# Nanobody design against a DsrE family protein

The target was a DsrE family protein from Gammaproteobacteria.

Target sequence: MQHFLKNRRRFITMLAGAGAAIGLGRASAQDDQSGGQDDLYFPGDEPAHRVIYQLNHGDLEYQTHVLNSMTAMIGKYGGNVKIAVACFASGIHLLAKEPMREVDPEIYARVEGFATNYDVEWIACGNTMDTVGYTADDMRDFARIEQVGAAALMEYQEDGYAYVSW

Starting nanobody, numbered sequentially along the chain: QVQLVESGGGLVQPGGSLRLSCAASGFTLSFYAINWYRQVPGQGLEWVTSITAIGRTNYADSVKGRFTVSRDNPKSTVSLQMNSLKPEDTGVYYCMALNFLYSPEYHWGQGTQVTVSS

The two are predicted to dock like this:
């Protein structure tokens, strides 16, 4: 019993630390993408679609809706969509190693899984971190820090990311 | 019905090779990360290797260079090629599938025995 629990925690950590750069295979893109229009995505190609979400609330229902929208995008496009999420206000706690406010454990685990298993970019607003009292060392290893999160959100859109809000 | 089934285990001499297979049914394997664990007698469960949904691999130091994990999503299988086998590789090998798309979800196989012995 004890060994299984320890290994499951170590597994989650090791999965998050996986460093191999691997694209989706052509067969994988065609066979496993349910309902996808993007079955011809090849490994190494730039994604044809790019989306950025703002995540700025702490309540479970809101956070669940944002993450489920990301799940739907991955279901439709597979590897042919690049997803970023800019976190502000109460959303910042999802990106902290030790959240100063309560976060749902399943949401917290899904955030890491999105980063490590599906290449989602998680952006922490540095100004929000300063207001709450987080330093860079307090943030999860996959989180990218942008001092002005709103500027990052704007710059992603200027680079061709579509913006989706909840 | 969701299932993971391991196969390909057996008895092999030191220096030999085995290829384990993990076959999935009842779910779409392409959205899952796959891990191999082994239970070594007297030592508990040890992580061996992983392959993510996008195909990134990682290996425990004890198996790097000897083991190779791969996935064949059209066939709903993941394979573990084990070369240069040593007595310390003896154990029950389990595959585990997990995803994070809806809720963290885990599926375990029943295991396959690998014995490396003269």
């Amino acid at each position: 019993m004890q060994h299984f629990l320890k290994n499951r925690r170590r597994f989650i950590t090791m999965l998050a630390g996986a460093g191999a750069a691997i694209g989706l295979g052509r067969a994988s893109a065609q066979d496993d993408q349910s309902g996808g229009q993007d079955d011809l995505y090849f490994p190494g190609d730039e994604p044809a679609h790019r989306v950025i979400y703002q995540l700025n609330h702490g309540d479970l229902e809101y956070q669940t809706h944002v993450l489920n929208s990301m799940t739907a995008m991955i279901g439709k496009y597979g590897g042919n969509v690049k997803i970023a999420v800019a976190c502000f206000a109460s959303g910042i706690h999802l990106l902290a190693k030790e959240p100063m406010r309560e976060v749902d454990p399943e949401i917290y685990a899904r955030v890491e899984g999105f980063a490590t298993n599906y290449d989602v970019e998680w952006i922490a607003c540095g100004n929000t971190m300063d207001t709450v009292g987080y330093t860079a060392d307090d943030m999860r290893d996959f989180a990218r820090i942008e001092q002005v999160g709103a500027a990052a959100l704007m710059e992603y859109q200027e680079d061709g990311y579509a913006y989706v809000s909840w | 019905q969701v299932q993971l089934v391991e196969s390909g285990g057996g008895l092999v001499q030191p220096g030999g090779s085995l290829r384990l297979s993990c076959a999935a049914s009842g779910f779409t394997l392409s959205f899952y990360a796959i891990n191999w664990y082994r239970q070594v007698p007297g030592q508990g469960l040890e992580w061996v290797t992983s392959i993510t949904a996008i195909g990134r691999t990682n290996y425990a130091d004890s198996v790097k260079g000897r083991f190779t994990v791969s996935r064949d999503n059209p066939k709903s299988t993941v394979s573990l090629q084990m070369n240069s086998l040593k007595p310390e590789d003896t154990g029950v090998y389990y595959c585990m599938a997990l995803n994070f798309l809806y809720s963290p979800e885990y599926h375990w196989g029943q295991g396959t025995q690998v014995t490396v012995s003269s």

All structures, and all verdicts on whether a change helped or hurt binding, were computed rather than measured.

## CDR1, CDR2 and the CDR3 loop

Changing the binder from N to D at position 35 and R to Y at position 56 gave a poorer predicted binder than the starting design. N35 in CDR1 had made no lasting contact, while R56 in CDR2 had formed a salt bridge with target D119. Tyrosine cannot supply that positive charge, which may explain the decline, but the variant could not be placed reliably on the target.

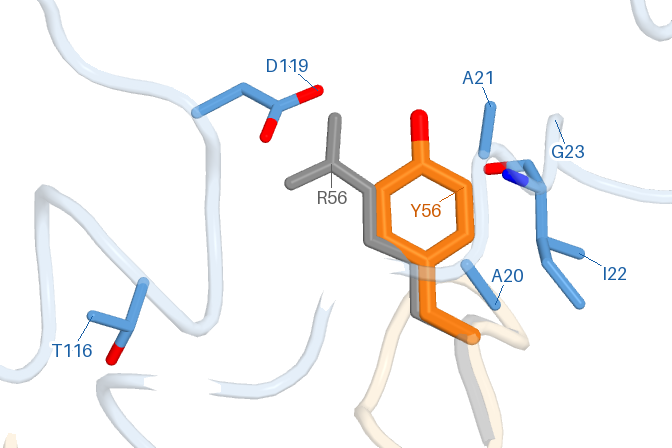
R to Y at position 56, overlaid on the earlier pose near target T116 and D119, with the old side chain gray, the new one orange and target residues blue. Only one of the repeated predictions is pictured each time, with dashes for its possible hydrogen bonds; the text follows the consensus of the predictions, so the two can differ.

A variant with Y to R at position 32 and T to S at position 57 was a far poorer predicted binder. Binder Y32 had only grazed target N117, and T57 had no regular partner. These sparse contacts did not explain the drop, and the new binding mode was uncertain.

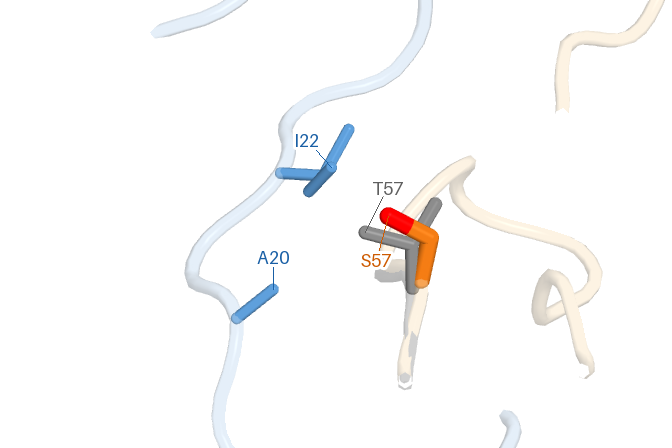
T to S at position 57, overlaid on the earlier pose near target A20 and I22.

In CDR3, Y to V at position 102, S to L at position 103 and Y to W at position 106 together made a much poorer predicted binder. Binder Y102 had rested on target T71 and made a backbone hydrogen bond to target R110. Binder S103 had hydrogen-bonded to target E106, while binder Y106 had no stable contact. Without a trustworthy model of the new complex, no single change could be blamed.

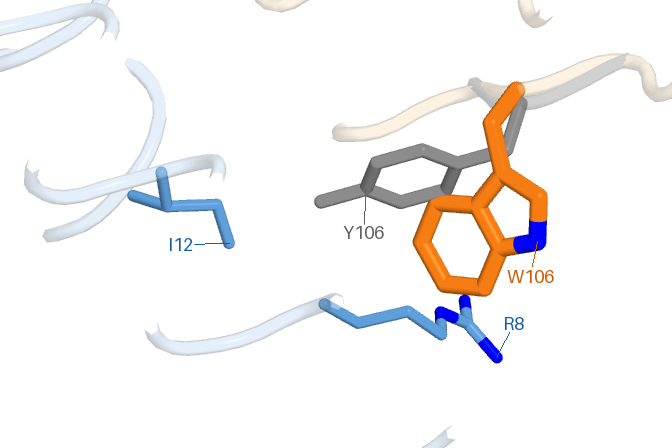
Y to W at position 106, overlaid on the earlier pose near target R8 and I12.

With I to S at position 54 and P to H at position 104, the nanobody was a far poorer predicted binder. Its I54 had lain against target D119, and its P104 against target E106 and R110. Small, polar serine probably offered less packing surface than isoleucine, although the variant had no dependable pose and the histidine may also have mattered.

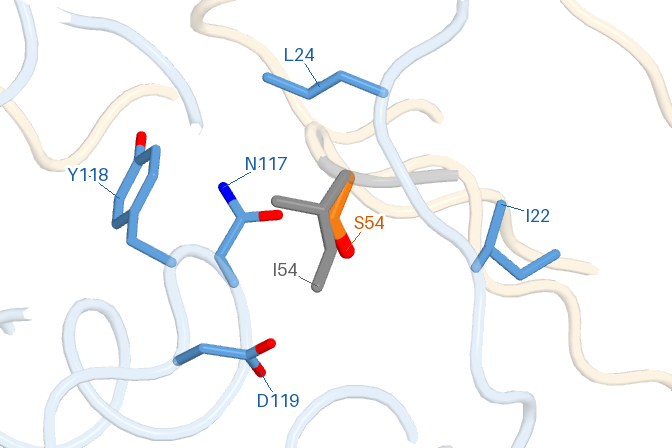
I to S at position 54, overlaid on the earlier pose near target N117, Y118 and D119.

Pairing R to F at position 56 with Y to W at position 106 produced a poorer predicted binder. Its placement was unresolved. Like tyrosine before it, phenylalanine removed the charge that had paired with target D119, suggesting that the salt bridge was useful, though neither change at position 56 was made alone.

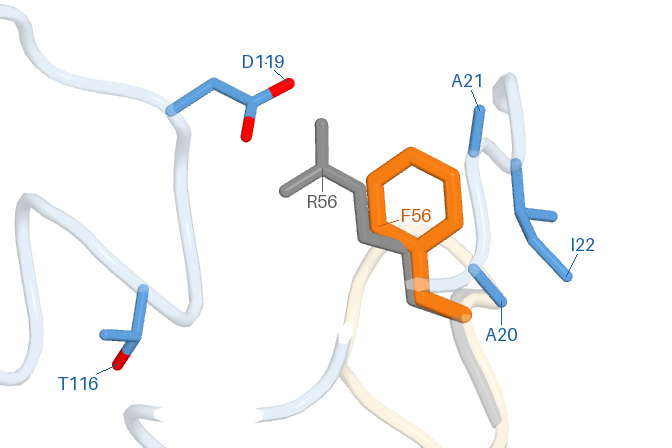
R to F at position 56, overlaid on the earlier pose near target T116 and D119.

The combination of S to H at position 30, F to D at position 100 and Y to N at position 102 was a much poorer predicted binder, so the starting design remained the running best. Binder S30 had no consistent contact, but F100 had covered target helix residues A109, R110 and G113, and binder Y102 had leaned on target T71. A small, charged aspartate was plausibly a poor substitute for the ring on that helix. No reliable pose was available to confirm this.

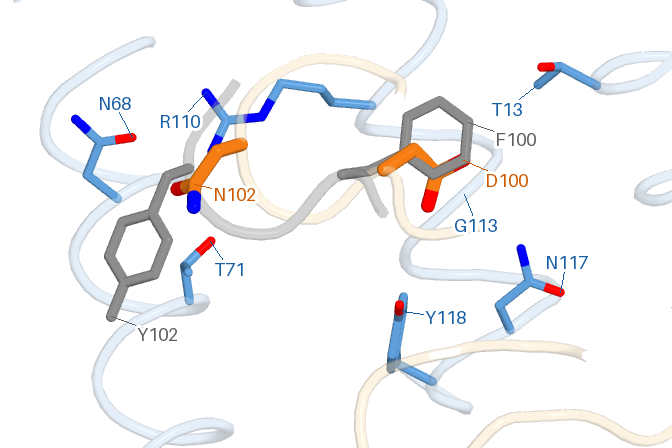
F to D at position 100 and Y to N at position 102, with target T71, R110 and G113.

## The loops facing target E106 to D119

Changing S to R at position 30 and P to V at position 104 yielded a better predicted binder, which became the running best. Binder R30 only brushed target G75. V104 traded proline's packing for backbone hydrogen bonds to target R8 and E106 and a nonpolar contact with target I12. Replacing proline frees a backbone NH and relaxes the loop's geometry, which may have helped.

The whole nanobody also moved, bringing its L45, W47 and L98 against target L5, G23 and I22, respectively, while its S103 lost the hydrogen bond to target E106. The gain could not be assigned to either change alone.

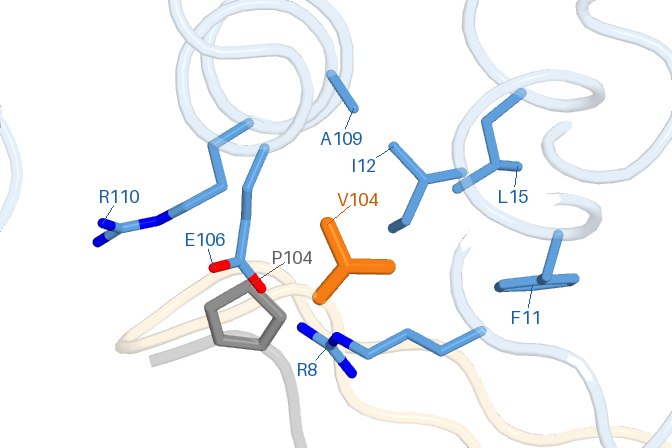
P to V at position 104, with target R8, I12, E106 and R110.

Adding A to I at position 53 and N to Y at position 58 made a far poorer predicted binder than the new running best. Binder I53 still lay against target Y118 but lacked alanine's backbone hydrogen bond to target N117. Binder N58 had packed against target G23 and L24, whereas Y58 merely skimmed target G23 and S28. In the altered pose, binder F31 left target I74, and binder F100 lost its packing with target I22 and Y118. Extra bulk in CDR2 may have unseated the neighboring loops.

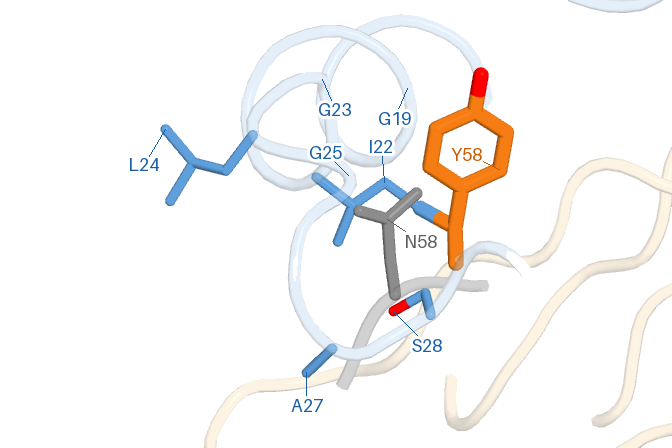
N to Y at position 58, with target G23, L24 and S28.

A variant carrying I to M at position 54, Y to L at position 102 and S to R at position 103 was a better predicted binder and was carried forward. Binder M54 kept isoleucine's contacts with target Y118 and D119 and also reached target G79, as a longer, flexible side chain can. Binder L102 only grazed target N68, T71 and R110, which tyrosine had engaged more closely, and position 103 remained peripheral. Binder L98 and F100 came away from target I22. Methionine's reach was a plausible source of the gain, but it was not isolated.

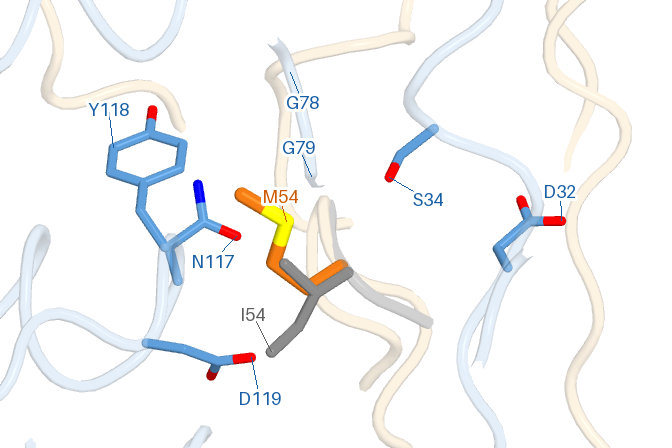
I to M at position 54, with target G79, Y118 and D119.

Next, A to G at position 33 with S to N at position 50 gave a better predicted binder, and both changes were kept. Where alanine had only brushed target N117, binder G33 made a backbone hydrogen bond to it. As the pose adjusted, binder A53 gained a hydrogen bond between its own backbone and that of target N117, while binder F31 lost its bond to that residue. Binder N50 gave up serine's faint contact with target I22. Removing the methyl group at position 33 may have let the loops fit better around target N117.

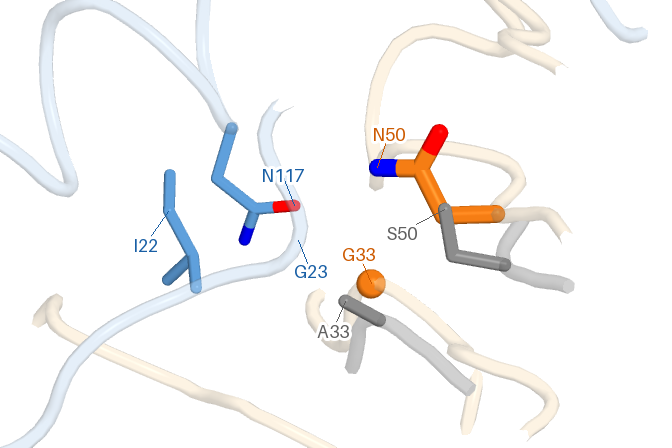
A to G at position 33 and S to N at position 50, with target I22, G23 and N117.

## CDR1 position 31 and the base of CDR3

On its own, F to I at position 31 made a far poorer predicted binder. The backbone hydrogen bond to target Y118 survived, but the ring's packing against target I74 and G75 did not. The binder shifted and its N99 lost a hydrogen bond to target Y118. New contacts of binder R30 with target Q33 and binder W108 with target F11 did not compensate. A flat ring probably suited the helix surface exposed at a glycine better than a branched side chain did.

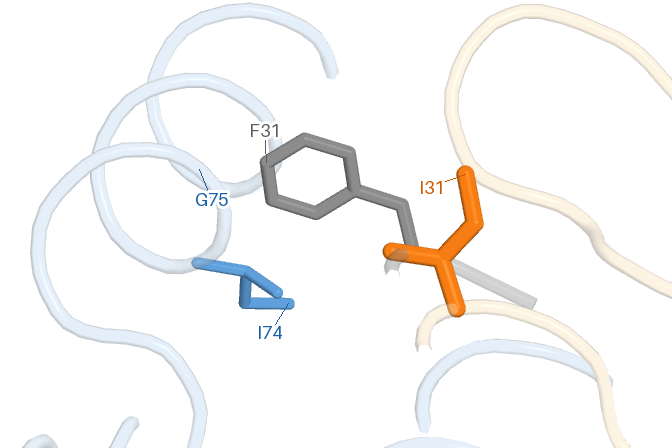
F to I at position 31, with target I74 and G75.

Combining G to A at position 55, L to Y at position 98 and R to G at position 103 resulted in a poorer predicted binder. Binder A55 sat more firmly on target D32, position 98 switched from target L15 to N117, and position 103 stayed marginal. The shifted pose brought binder L102 onto target T71, but target Y118 lost its hydrogen bond with binder N99 and its packing with binder F100. Binder V104 also lost its backbone bond to target E106. These losses seemingly outweighed the added packing.

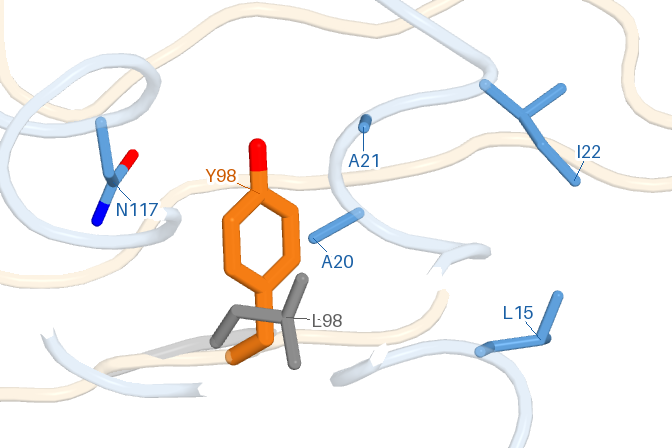
L to Y at position 98, with target L15 and N117.

The single change of L to E at position 98 produced a better predicted binder and became the running best. Leucine had packed against target L15, whereas glutamate made only glancing contact with target N117. The pose moved, and binder framework residue Y37 settled against target I12. The benefit may have come from this repositioning, since glutamate's own contacts did not explain it.

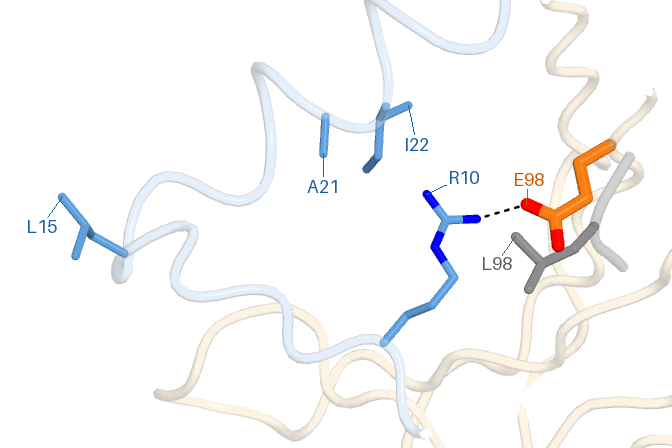
L to E at position 98, with target R10, L15, A21 and I22.

With F to M at position 31 and E to Q at position 98, the design was a poorer predicted binder. Like isoleucine, binder M31 kept the backbone bond to target Y118 but lost the packing against target I74 and G75. Binder Q98 grazed target N117 as glutamate had, and a shift in pose separated binder Y37 from target I12. The result fitted a preference for a ring at position 31, though removing the charge at position 98 may have contributed.

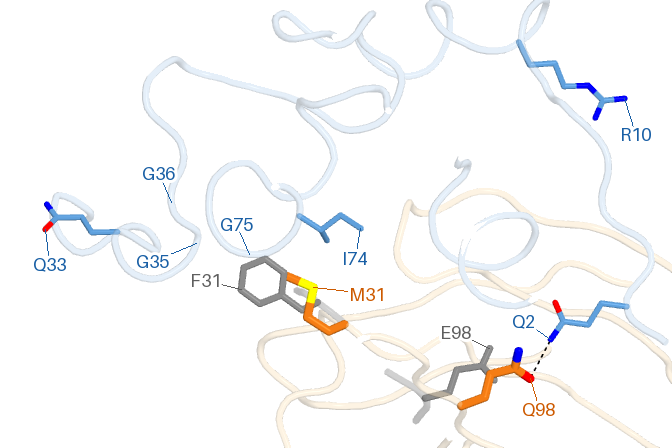
F to M at position 31 and E to Q at position 98, with target R10, I74 and G75.

## CDR3 against the target helices

Changing L to W at position 101 and Y to N at position 106 gave a much poorer predicted binder. Binder L101 had nestled among target T71, I74, F114 and Y118, with backbone hydrogen bonds to target T71 and R110, while binder Y106 had only skimmed target G25. Tryptophan was probably too large for leucine's mostly nonpolar site, but the variant's pose was too uncertain to show this.

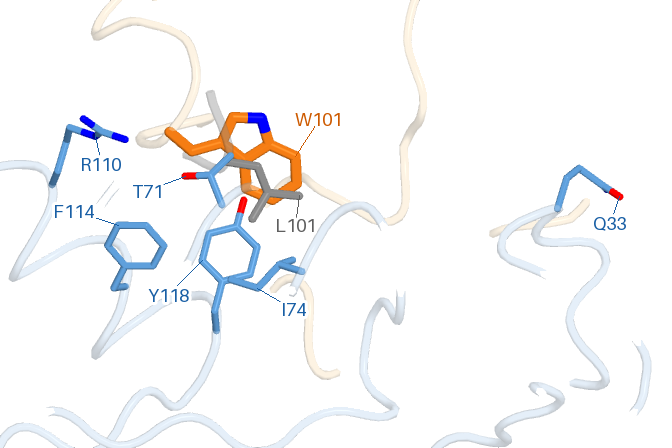
L to W at position 101, with target T71, I74, F114 and Y118.

The variant with F to G at position 100 and Y to F at position 106 was a far poorer predicted binder. Binder F100 had spread across target R110, G113, N117 and Y118, and glycine retained only the backbone hydrogen bond to R110. In the new pose, binder F106 met target M14 and binder V104 met target E106, while binder R56 lost its packing against target D119. As with aspartate at position 100, loss of the aromatic surface was the likeliest cause.

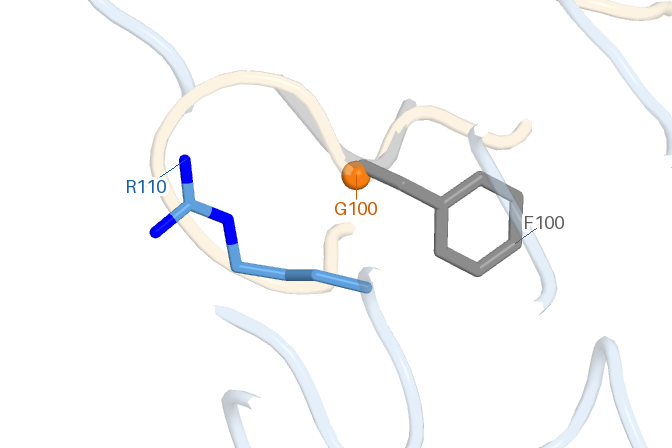
F to G at position 100 beside target R110, with the old binder laid onto the new pose.

## The interface as a whole

The best design overall was the variant that introduced E98, a far better predicted binder than the starting nanobody. It differed from the start by carrying R30, G33, N50, M54, E98, L102, R103 and V104, and its interface was modelled with confidence.

Final sequence: QVQLVESGGGLVQPGGSLRLSCAASGFTLRFYGINWYRQVPGQGLEWVTNITAMGRTNYADSVKGRFTVSRDNPKSTVSLQMNSLKPEDTGVYYCMAENFLLRVEYHWGQGTQVTVSS

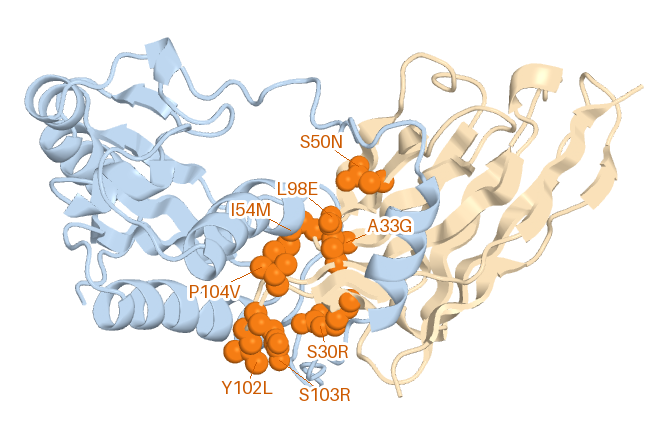
The final complex, with the target pale blue, the binder pale orange and side chains that differ from the start as orange spheres.

The predictions favored nonpolar side chains fitted to the target helices: an aromatic ring at binder position 31 over target I74 and G75, another at position 100 over target R110 to Y118, and a leucine-sized residue at position 101 among target T71, I74, F114 and Y118. Around target N117, they favored small binder residues at positions 33 and 53 that allowed backbone hydrogen bonds, with binder N99 bonding to the neighboring target Y118. Near target D119, they favored a long nonpolar side chain at position 54 and a positive charge at position 56. Glutamate was preferred to leucine at position 98, for unclear reasons.

The changes to avoid, by these predictions, were removing the rings at positions 31 and 100, enlarging positions 53 or 101, putting a small polar residue at position 54, and replacing the arginine at position 56 with an aromatic residue. Only the preferences at positions 31 and 98 were tested by single changes; the rest were inferred from combined changes and modelled contacts.